Target, a sigma-54 modulation protein-like ribosome-associated protein from Flavobacteriaceae: METIFEFVNIDKSENLEAFTQKKLNKLETKYDWIVRANIFFKRDENKKPNGYITEVRLSAPGPEIFAQSDENSFEASIAETTRDLDRQCEKRKAKMSTH

Starting nanobody, numbered sequentially along the chain: QVQLVESGGRLVQTGGSLRLSCAASGDTSNVFYMGWFRQAPGKEREFVAAIRTDSGSTYYADSVAGRFTISRDNAKNTVALQMNSLKPEDTAIYYCAALAWSSSGYSKTYWGQGTQVTVSS

The structures and binding outcomes here are all computed predictions, with no affinity measurements behind them.

## Variant 1: Y33L/R52Y

Introducing Y33L/R52Y lowers the predicted affinity, so the starting nanobody remains the reference, the best design so far. CDR1 trades an aromatic side chain for an aliphatic one, and CDR2 loses a positive charge. Neither binder can be placed reliably on the target, so there are no contacts to explain the drop.

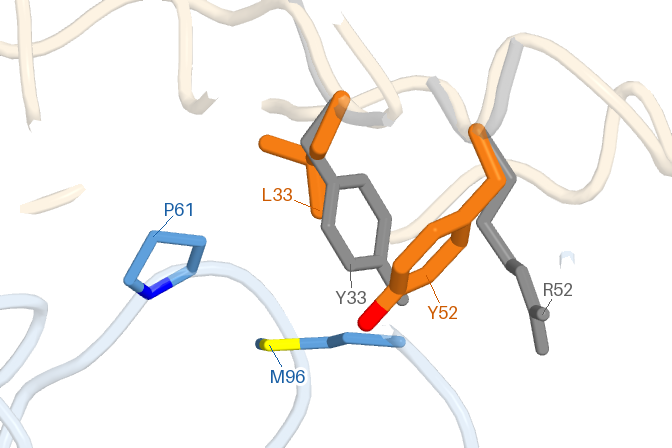
Y33L/R52Y with target Pro61 and Met96, showing old side chains in gray, new ones in orange and target residues in blue. Throughout, dashed lines are the polar contacts of just the one model drawn; a bond that most other predictions lack is treated as absent in the text.

## Variant 2: Y33L/W101S

The prediction puts Y33L/W101S below the reference. The binder gives up aromatic rings in CDR1 and CDR3, and with them broad surfaces that could be buried. That is a plausible cost, but the binding mode is still too uncertain to confirm it.

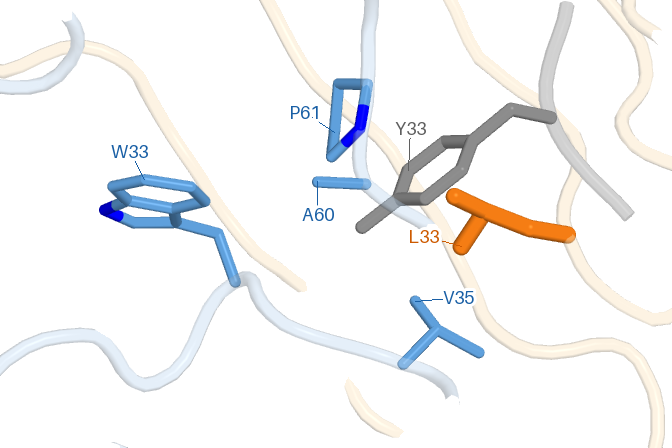
Y33L with target Trp33, Val35, Ala60 and Pro61.

## Variant 3: R52K/S107K

With R52K/S107K, predicted binding weakens. Lysine keeps the charge at binder position 52 but offers fewer hydrogen-bonding options than arginine, while position 107 adds a charge to CDR3. Again no dependable complex emerges, and the cause stays open.

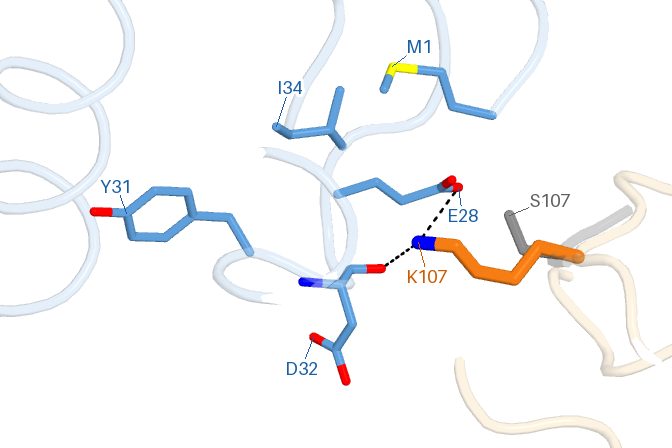
S107K with target Met1, Glu28, Tyr31, Asp32 and Ile34.

## Variant 4: L99Q/G105S

For L99Q/G105S, the computed result is a gain in binding, and we now have a well-defined complex. In CDR3, Gln99 hydrogen-bonds to the backbone of target Ala60 and Gly62 and lies against Pro61 and Gly62, while binder Ser105 rests on target Phe40. An amide suits the exposed backbone of this target loop, where a leucine side chain cannot hydrogen-bond, though either substitution could be responsible. This variant becomes the reference.

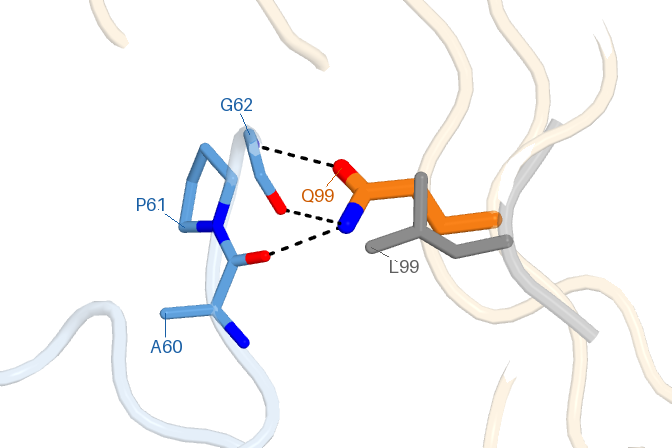
L99Q with target Ala60, Pro61 and Gly62.

## Variant 5: W101D/S105N

The W101D/S105N variant is predicted to bind far less tightly than the reference. Binder Trp101 had covered target Val35, Arg36 and Ser59, and binder Ser105 had met target Phe40; now the pose is no longer credible. Aspartate might seem a natural partner for that arginine, but it probably cannot replace the indole's broad packing. The asparagine may share the blame.

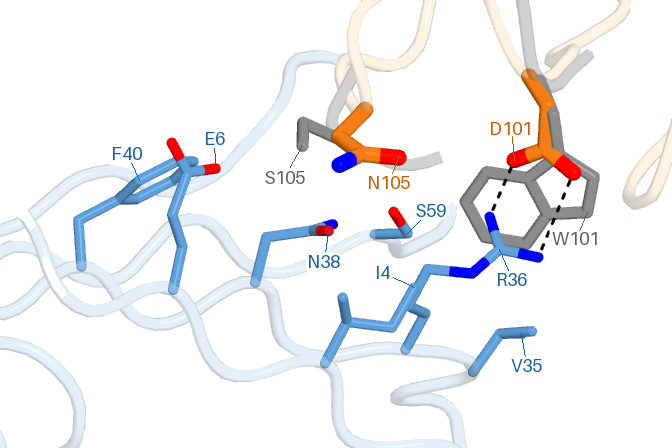
W101D/S105N with target Val35, Arg36, Phe40 and Ser59.

## Variant 6: Y106P/K108Y

Y106P/K108Y greatly improves predicted binding. In CDR3, Tyr106 reached only target Arg57, whereas Pro106 fits against Arg36, Arg57, Leu58 and Ser59. Binder Lys108 had no lasting partner, but Tyr108 lies on target Pro61 and Gly62 and hydrogen-bonds to the Pro61 backbone.

The binder's framework joins in, with Phe37 meeting target Pro63 and Phe47 meeting Pro61 and Gly62, although binder Gln99 stops packing on target Pro61 and binder Ser105 leaves target Phe40. My reading is that the proline seats CDR3 on the strands while aromatic rings close around the target loop. Both substitutions enter the reference.

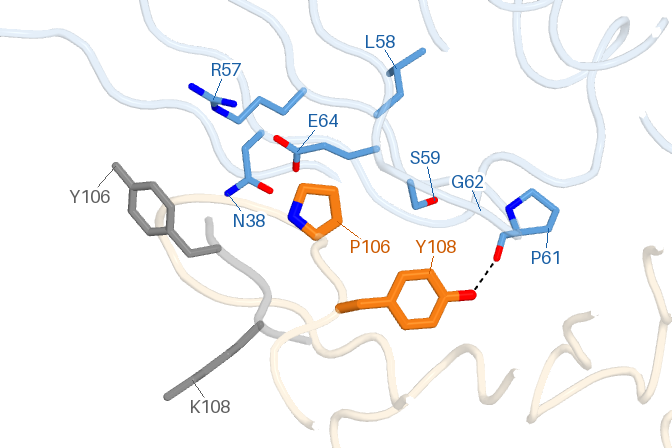
Y106P/K108Y with target Arg57, Leu58, Ser59, Pro61 and Gly62.

## Variant 7: Q99E/S104G

Introducing Q99E/S104G sharply lowers the predicted affinity. Binder Gln99 was bonded to the backbone of target Ala60; Glu99 bonds to Gly62 instead and packs against Pro61 and Gly62. Binder position 104 only grazes the target either way. Farther off, binder Ala50, Asp62 and Trp101 lose contacts with target Pro61, Ser97 and Glu2, respectively. A carboxylate cannot donate a hydrogen bond as the amide can, and glycine may loosen CDR3, so both are suspects.

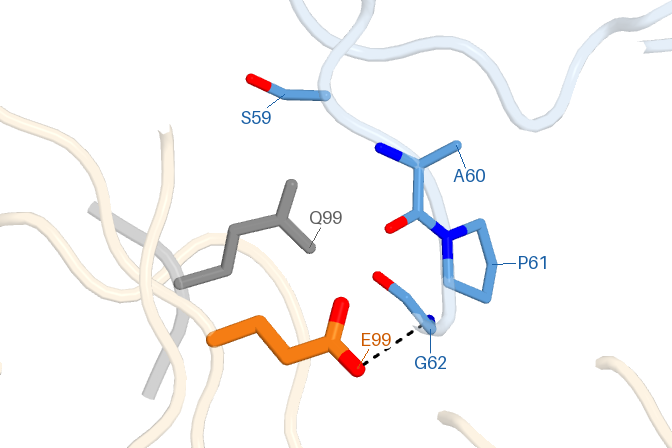
Q99E with target Ser59, Ala60, Pro61 and Gly62.

## Variant 8: Y33D/Y108R

Y33D/Y108R falls far below the reference in predicted binding, and the model no longer settles on a pose. Binder Tyr33 had bonded to the backbone of target Trp33 and packed against Val35, Ala60 and Pro61, while binder Tyr108 held target Pro61 and Gly62. Charged side chains are probably poor substitutes for rings on this largely nonpolar patch.

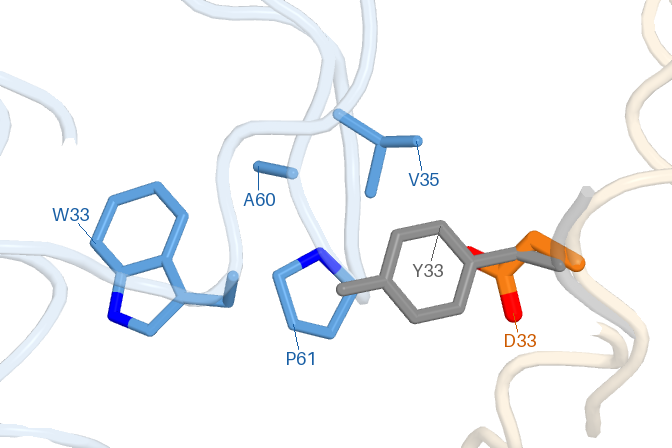
Y33D with target Trp33, Val35, Ala60 and Pro61.

## Variant 9: S29F/F32Y

With S29F/F32Y, predicted binding improves, and this CDR1 pair is carried into the reference. Binder position 29 makes no persistent target contact as either serine or phenylalanine. Binder Tyr32 keeps the packing that Phe32 had on target Val35 and Arg36, but drops Ser59. The contacts do not explain the gain; an effect on the shape of CDR1 is only a guess.

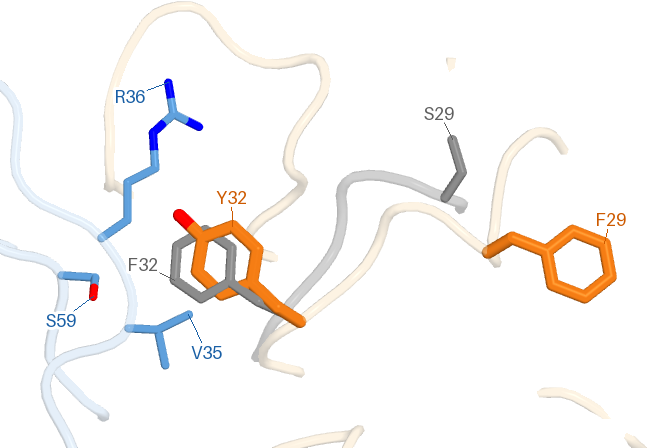
S29F/F32Y with target Val35, Arg36 and Ser59.

## Variant 10: P106D/S107F

The computed consequence of P106D/S107F is a large loss of binding. Binder Pro106 had been seated on target Arg36, Asn38 and Arg57 through Ser59, but Asp106 merely brushes Asn38 and Arg57. Binder Phe107 takes over that site while keeping the contact Ser107 had with target Glu64. New backbone hydrogen bonds form nearby, yet binder Tyr32 and Ala100 lose contacts with target Arg36, and binder Trp101 leaves target Glu2. Filling the site from the neighboring position seems to disturb the rest of the fit.

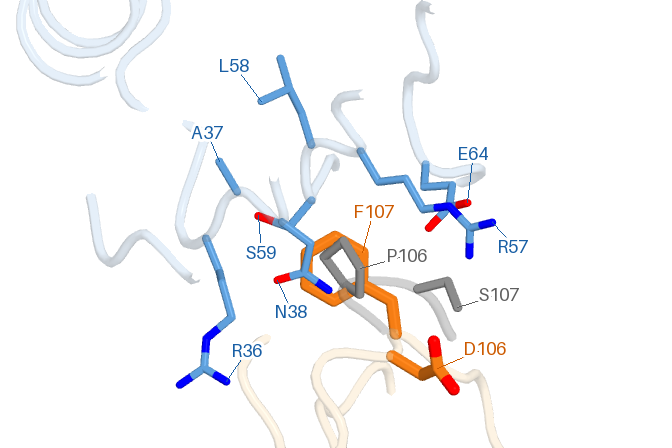
P106D/S107F with target Arg36, Asn38, Arg57, Ser59 and Glu64.

## Variant 11: W101Y/P106D

The W101Y/P106D variant is expected to bind less tightly than the reference. Binder Tyr101 keeps the tryptophan's packing on target Glu2 and Val35, but meets Arg36 through a backbone hydrogen bond instead. This time binder Asp106 stays in the proline's site, forming a salt bridge with target Arg36 and hydrogen bonds with Asn38 and Glu64. However, it also brings its charge close to that glutamate, and binder Ser104 loses its bond to target Asn38. The new polar contacts may not repay the repulsion, the lost rigidity or the smaller ring at 101.

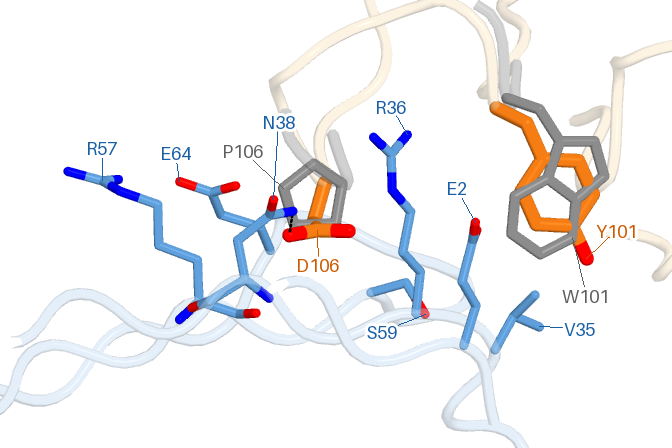
W101Y/P106D with target Glu2, Val35, Arg36, Asn38 and Glu64.

## Variant 12: Y33S/S103N

Y33S/S103N greatly reduces predicted binding. Binder Ser33 just skims target Pro61, giving up the tyrosine's bond to Trp33 and its packing on Val35 and Ala60. Binder Asn103 keeps the backbone bond that serine made to target Arg36. A few contacts appear elsewhere, but binder Phe37 comes away from target Gly62 and Pro63. The missing ring at 33 is the likelier cause, though it is not tested alone.

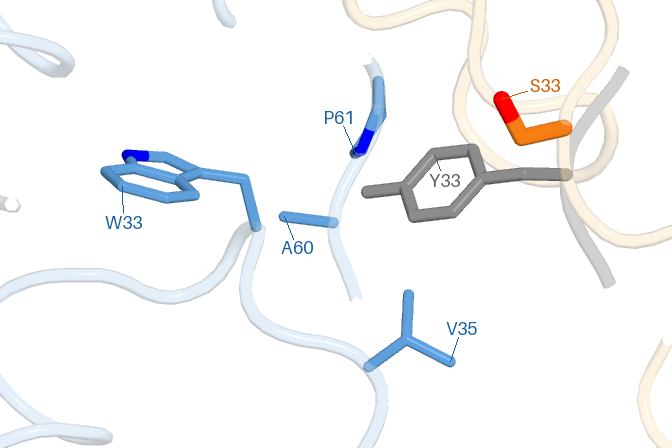
Y33S with target Trp33, Val35, Ala60 and Pro61.

## Variant 13: A100G/P106Y

Introducing A100G/P106Y lowers the predicted affinity a great deal. Binder Gly100 retains alanine's backbone bond to target Arg36. Back at binder position 106, tyrosine touches target Arg36, Asn38 and Arg57 but misses Leu58 and Ser59, which proline reached. The backbone bonds from binder Ser103 and Ser104 to target Arg36 and Asn38 also disappear. Both substitutions free up the backbone, so CDR3 may hold its binding shape less well.

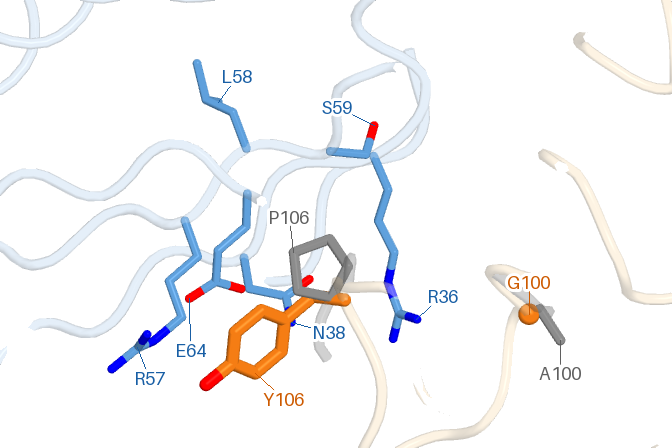
A100G/P106Y with target Arg36, Asn38, Arg57, Leu58 and Ser59.

## Variant 14: R52W/W101R

The prediction places R52W/W101R far below the reference, with no trustworthy binding mode left. Binder Arg52 had bonded to the backbone of target Asp32 and leaned on Val35, while binder Trp101 covered target Glu2, Val35 and Arg36. The swap preserves composition, but an indole may lack the arginine's flexible reach, and a positive charge at 101 would be awkward beside target Arg36.

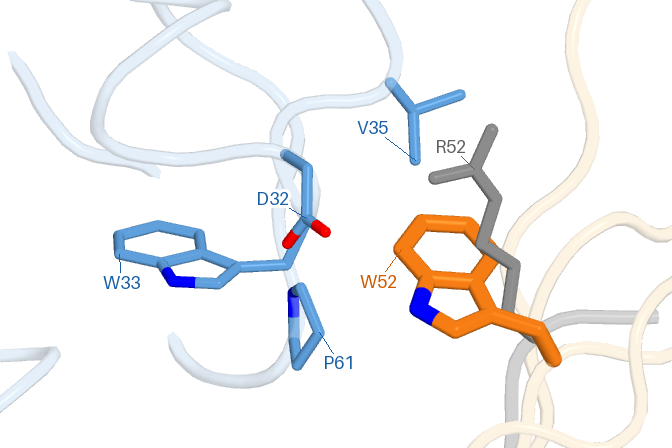
R52W with target Asp32, Trp33, Val35 and Pro61.

## Variant 15: S105I/Y108F

With S105I/Y108F, predicted binding holds about steady, and the reference is kept. Binder position 105 stays at the fringe, near target Arg36 and Glu64. Binder Phe108 loses the tyrosine's hydrogen bond to target Pro61 but still packs on Pro61 and Gly62, and the backbone bond of binder Ser104 moves from target Asn38 to Arg36. Unless the isoleucine is compensating, the ring at 108 matters more than its hydroxyl.

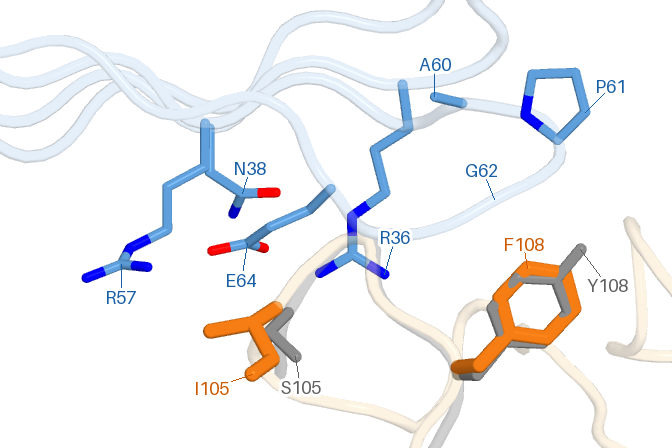
S105I/Y108F with target Arg36, Pro61, Gly62 and Glu64.

## Variant 16: T58S/Y59Q

For T58S/Y59Q in CDR2, the computed result is essentially no difference, so the reference stands. Binder position 58 makes only glancing contact with the target's C-terminal end, before and after. Binder Gln59 keeps the tyrosine's packing on target Pro61 and Met96 but loses Trp33 and Thr98, and binder Ser104 releases target Asn38. Those contacts appear dispensable here.

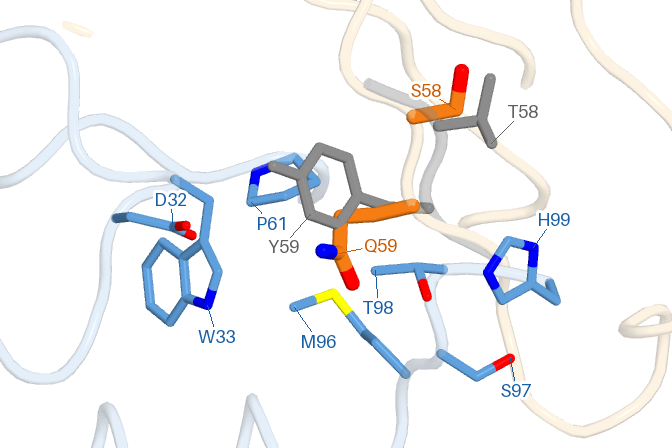
T58S/Y59Q with target Trp33, Pro61, Met96, Ser97 and Thr98.

## Variant 17: Q99L/W101L

The Q99L/W101L variant is predicted to bind much less tightly than the reference. Binder Leu99 touches target Ser59 but cannot make the glutamine's bond to Ala60. Binder Leu101 packs on and bonds to target Arg36, yet lacks the tryptophan's reach to Glu2 and Val35. Binder Pro106 gains a backbone bond to target Ser59 but, along with Tyr32 and Ala100, loses contact with target Arg36. Hydrophobicity alone seems an inadequate replacement for the amide and the broad ring.

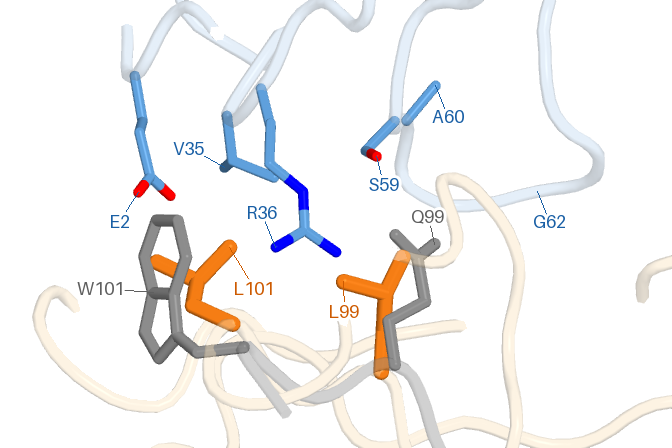
Q99L/W101L with target Glu2, Val35, Arg36, Ser59 and Ala60.

## Variant 18: Y33W/A100Y

Y33W/A100Y cuts predicted binding steeply. The binder's new tryptophan packs on target Trp33, Val35, Ala60 and Pro61, but without the tyrosine's hydrogen bond. Binder Tyr100 loses alanine's backbone bond to target Arg36 and finds no stable partner. CDR3 appears to shift: Trp101 trades target Val35 for Ile4, and binder Ser103 switches from target Arg36 to Asn38, which binder Ser104 releases. I suspect the extra bulk pushes the loop out of register.

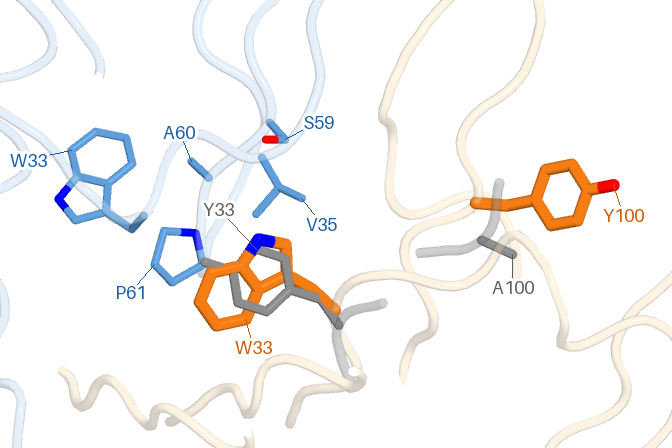
Y33W/A100Y with target Trp33, Val35, Ser59, Ala60 and Pro61.

## Variant 19: S107H/Y108T

Introducing S107H/Y108T greatly lowers the predicted affinity. Binder His107 keeps serine's packing on target Glu64 and adds bonds to the backbone of Gly62 and Glu64. Binder Thr108, however, no longer holds the target, and binder Phe37, Phe47 and Ala50 each lose a contact with the target's Pro61 to Pro63 loop. Given that phenylalanine was tolerated at 108, the missing ring is the most likely explanation.

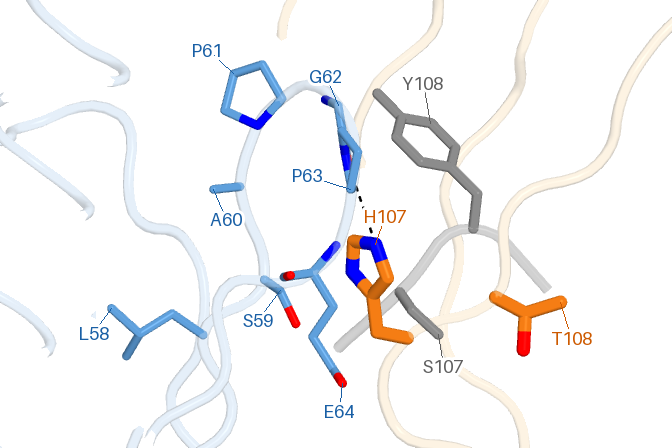
S107H/Y108T with target Pro61, Gly62, Pro63 and Glu64.

## What the predictions favor

The best design is variant 9, which carries S29F/F32Y/L99Q/G105S/Y106P/K108Y. It is predicted to bind far better than the starting nanobody, through a confidently modelled interface.

Its sequence: QVQLVESGGRLVQTGGSLRLSCAASGDTFNVYYMGWFRQAPGKEREFVAAIRTDSGSTYYADSVAGRFTISRDNAKNTVALQMNSLKPEDTAIYYCAAQAWSSSSPSYTYWGQGTQVTVSS

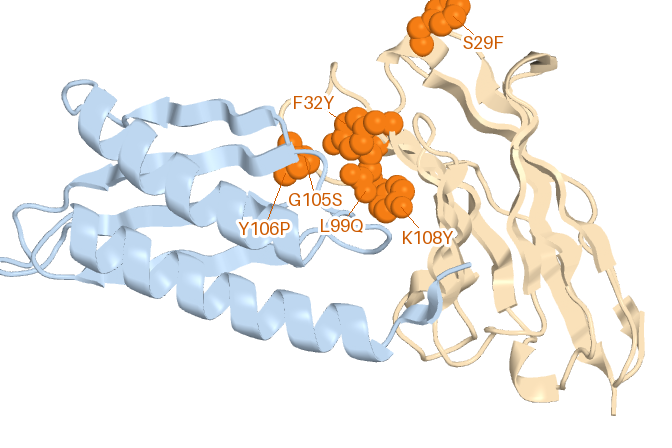
The whole final complex, with the target in pale blue, the binder in pale orange and side chains that differ from the start as orange spheres.

Every substitution was tested in a pair, so preferences at single positions are inferences. Above all, the predictions favor surrounding the target's Ala60 to Pro63 loop with aromatic rings: binder Tyr33, Phe37, Phe47, and tyrosine or phenylalanine at 108, with a neutral amide at 99 to bond to the target backbone.

Around target Val35, Arg36 and Asn38, they favor binder Tyr32, the broad ring of Trp101, and Arg52 reaching to the backbone of target Asp32. A small alanine at binder position 100 and a rigid proline at 106 appear to position CDR3 for backbone hydrogen bonds and for packing against target Arg57 through Ser59. Binder Tyr60 and Asp62 also bond to the backbone of target Ser97 and Lys95, though neither was varied. Binder positions 58, 59 and 105 show some room for change.

The predictions argue against small or charged residues at binder positions 33, 101 and 108, acids at 99 and 106, and either glycine or a bulky ring at 100. New hydrogen bonds, and even a salt bridge, do not rescue variants that give up the packing and loop shape this target seems to prefer.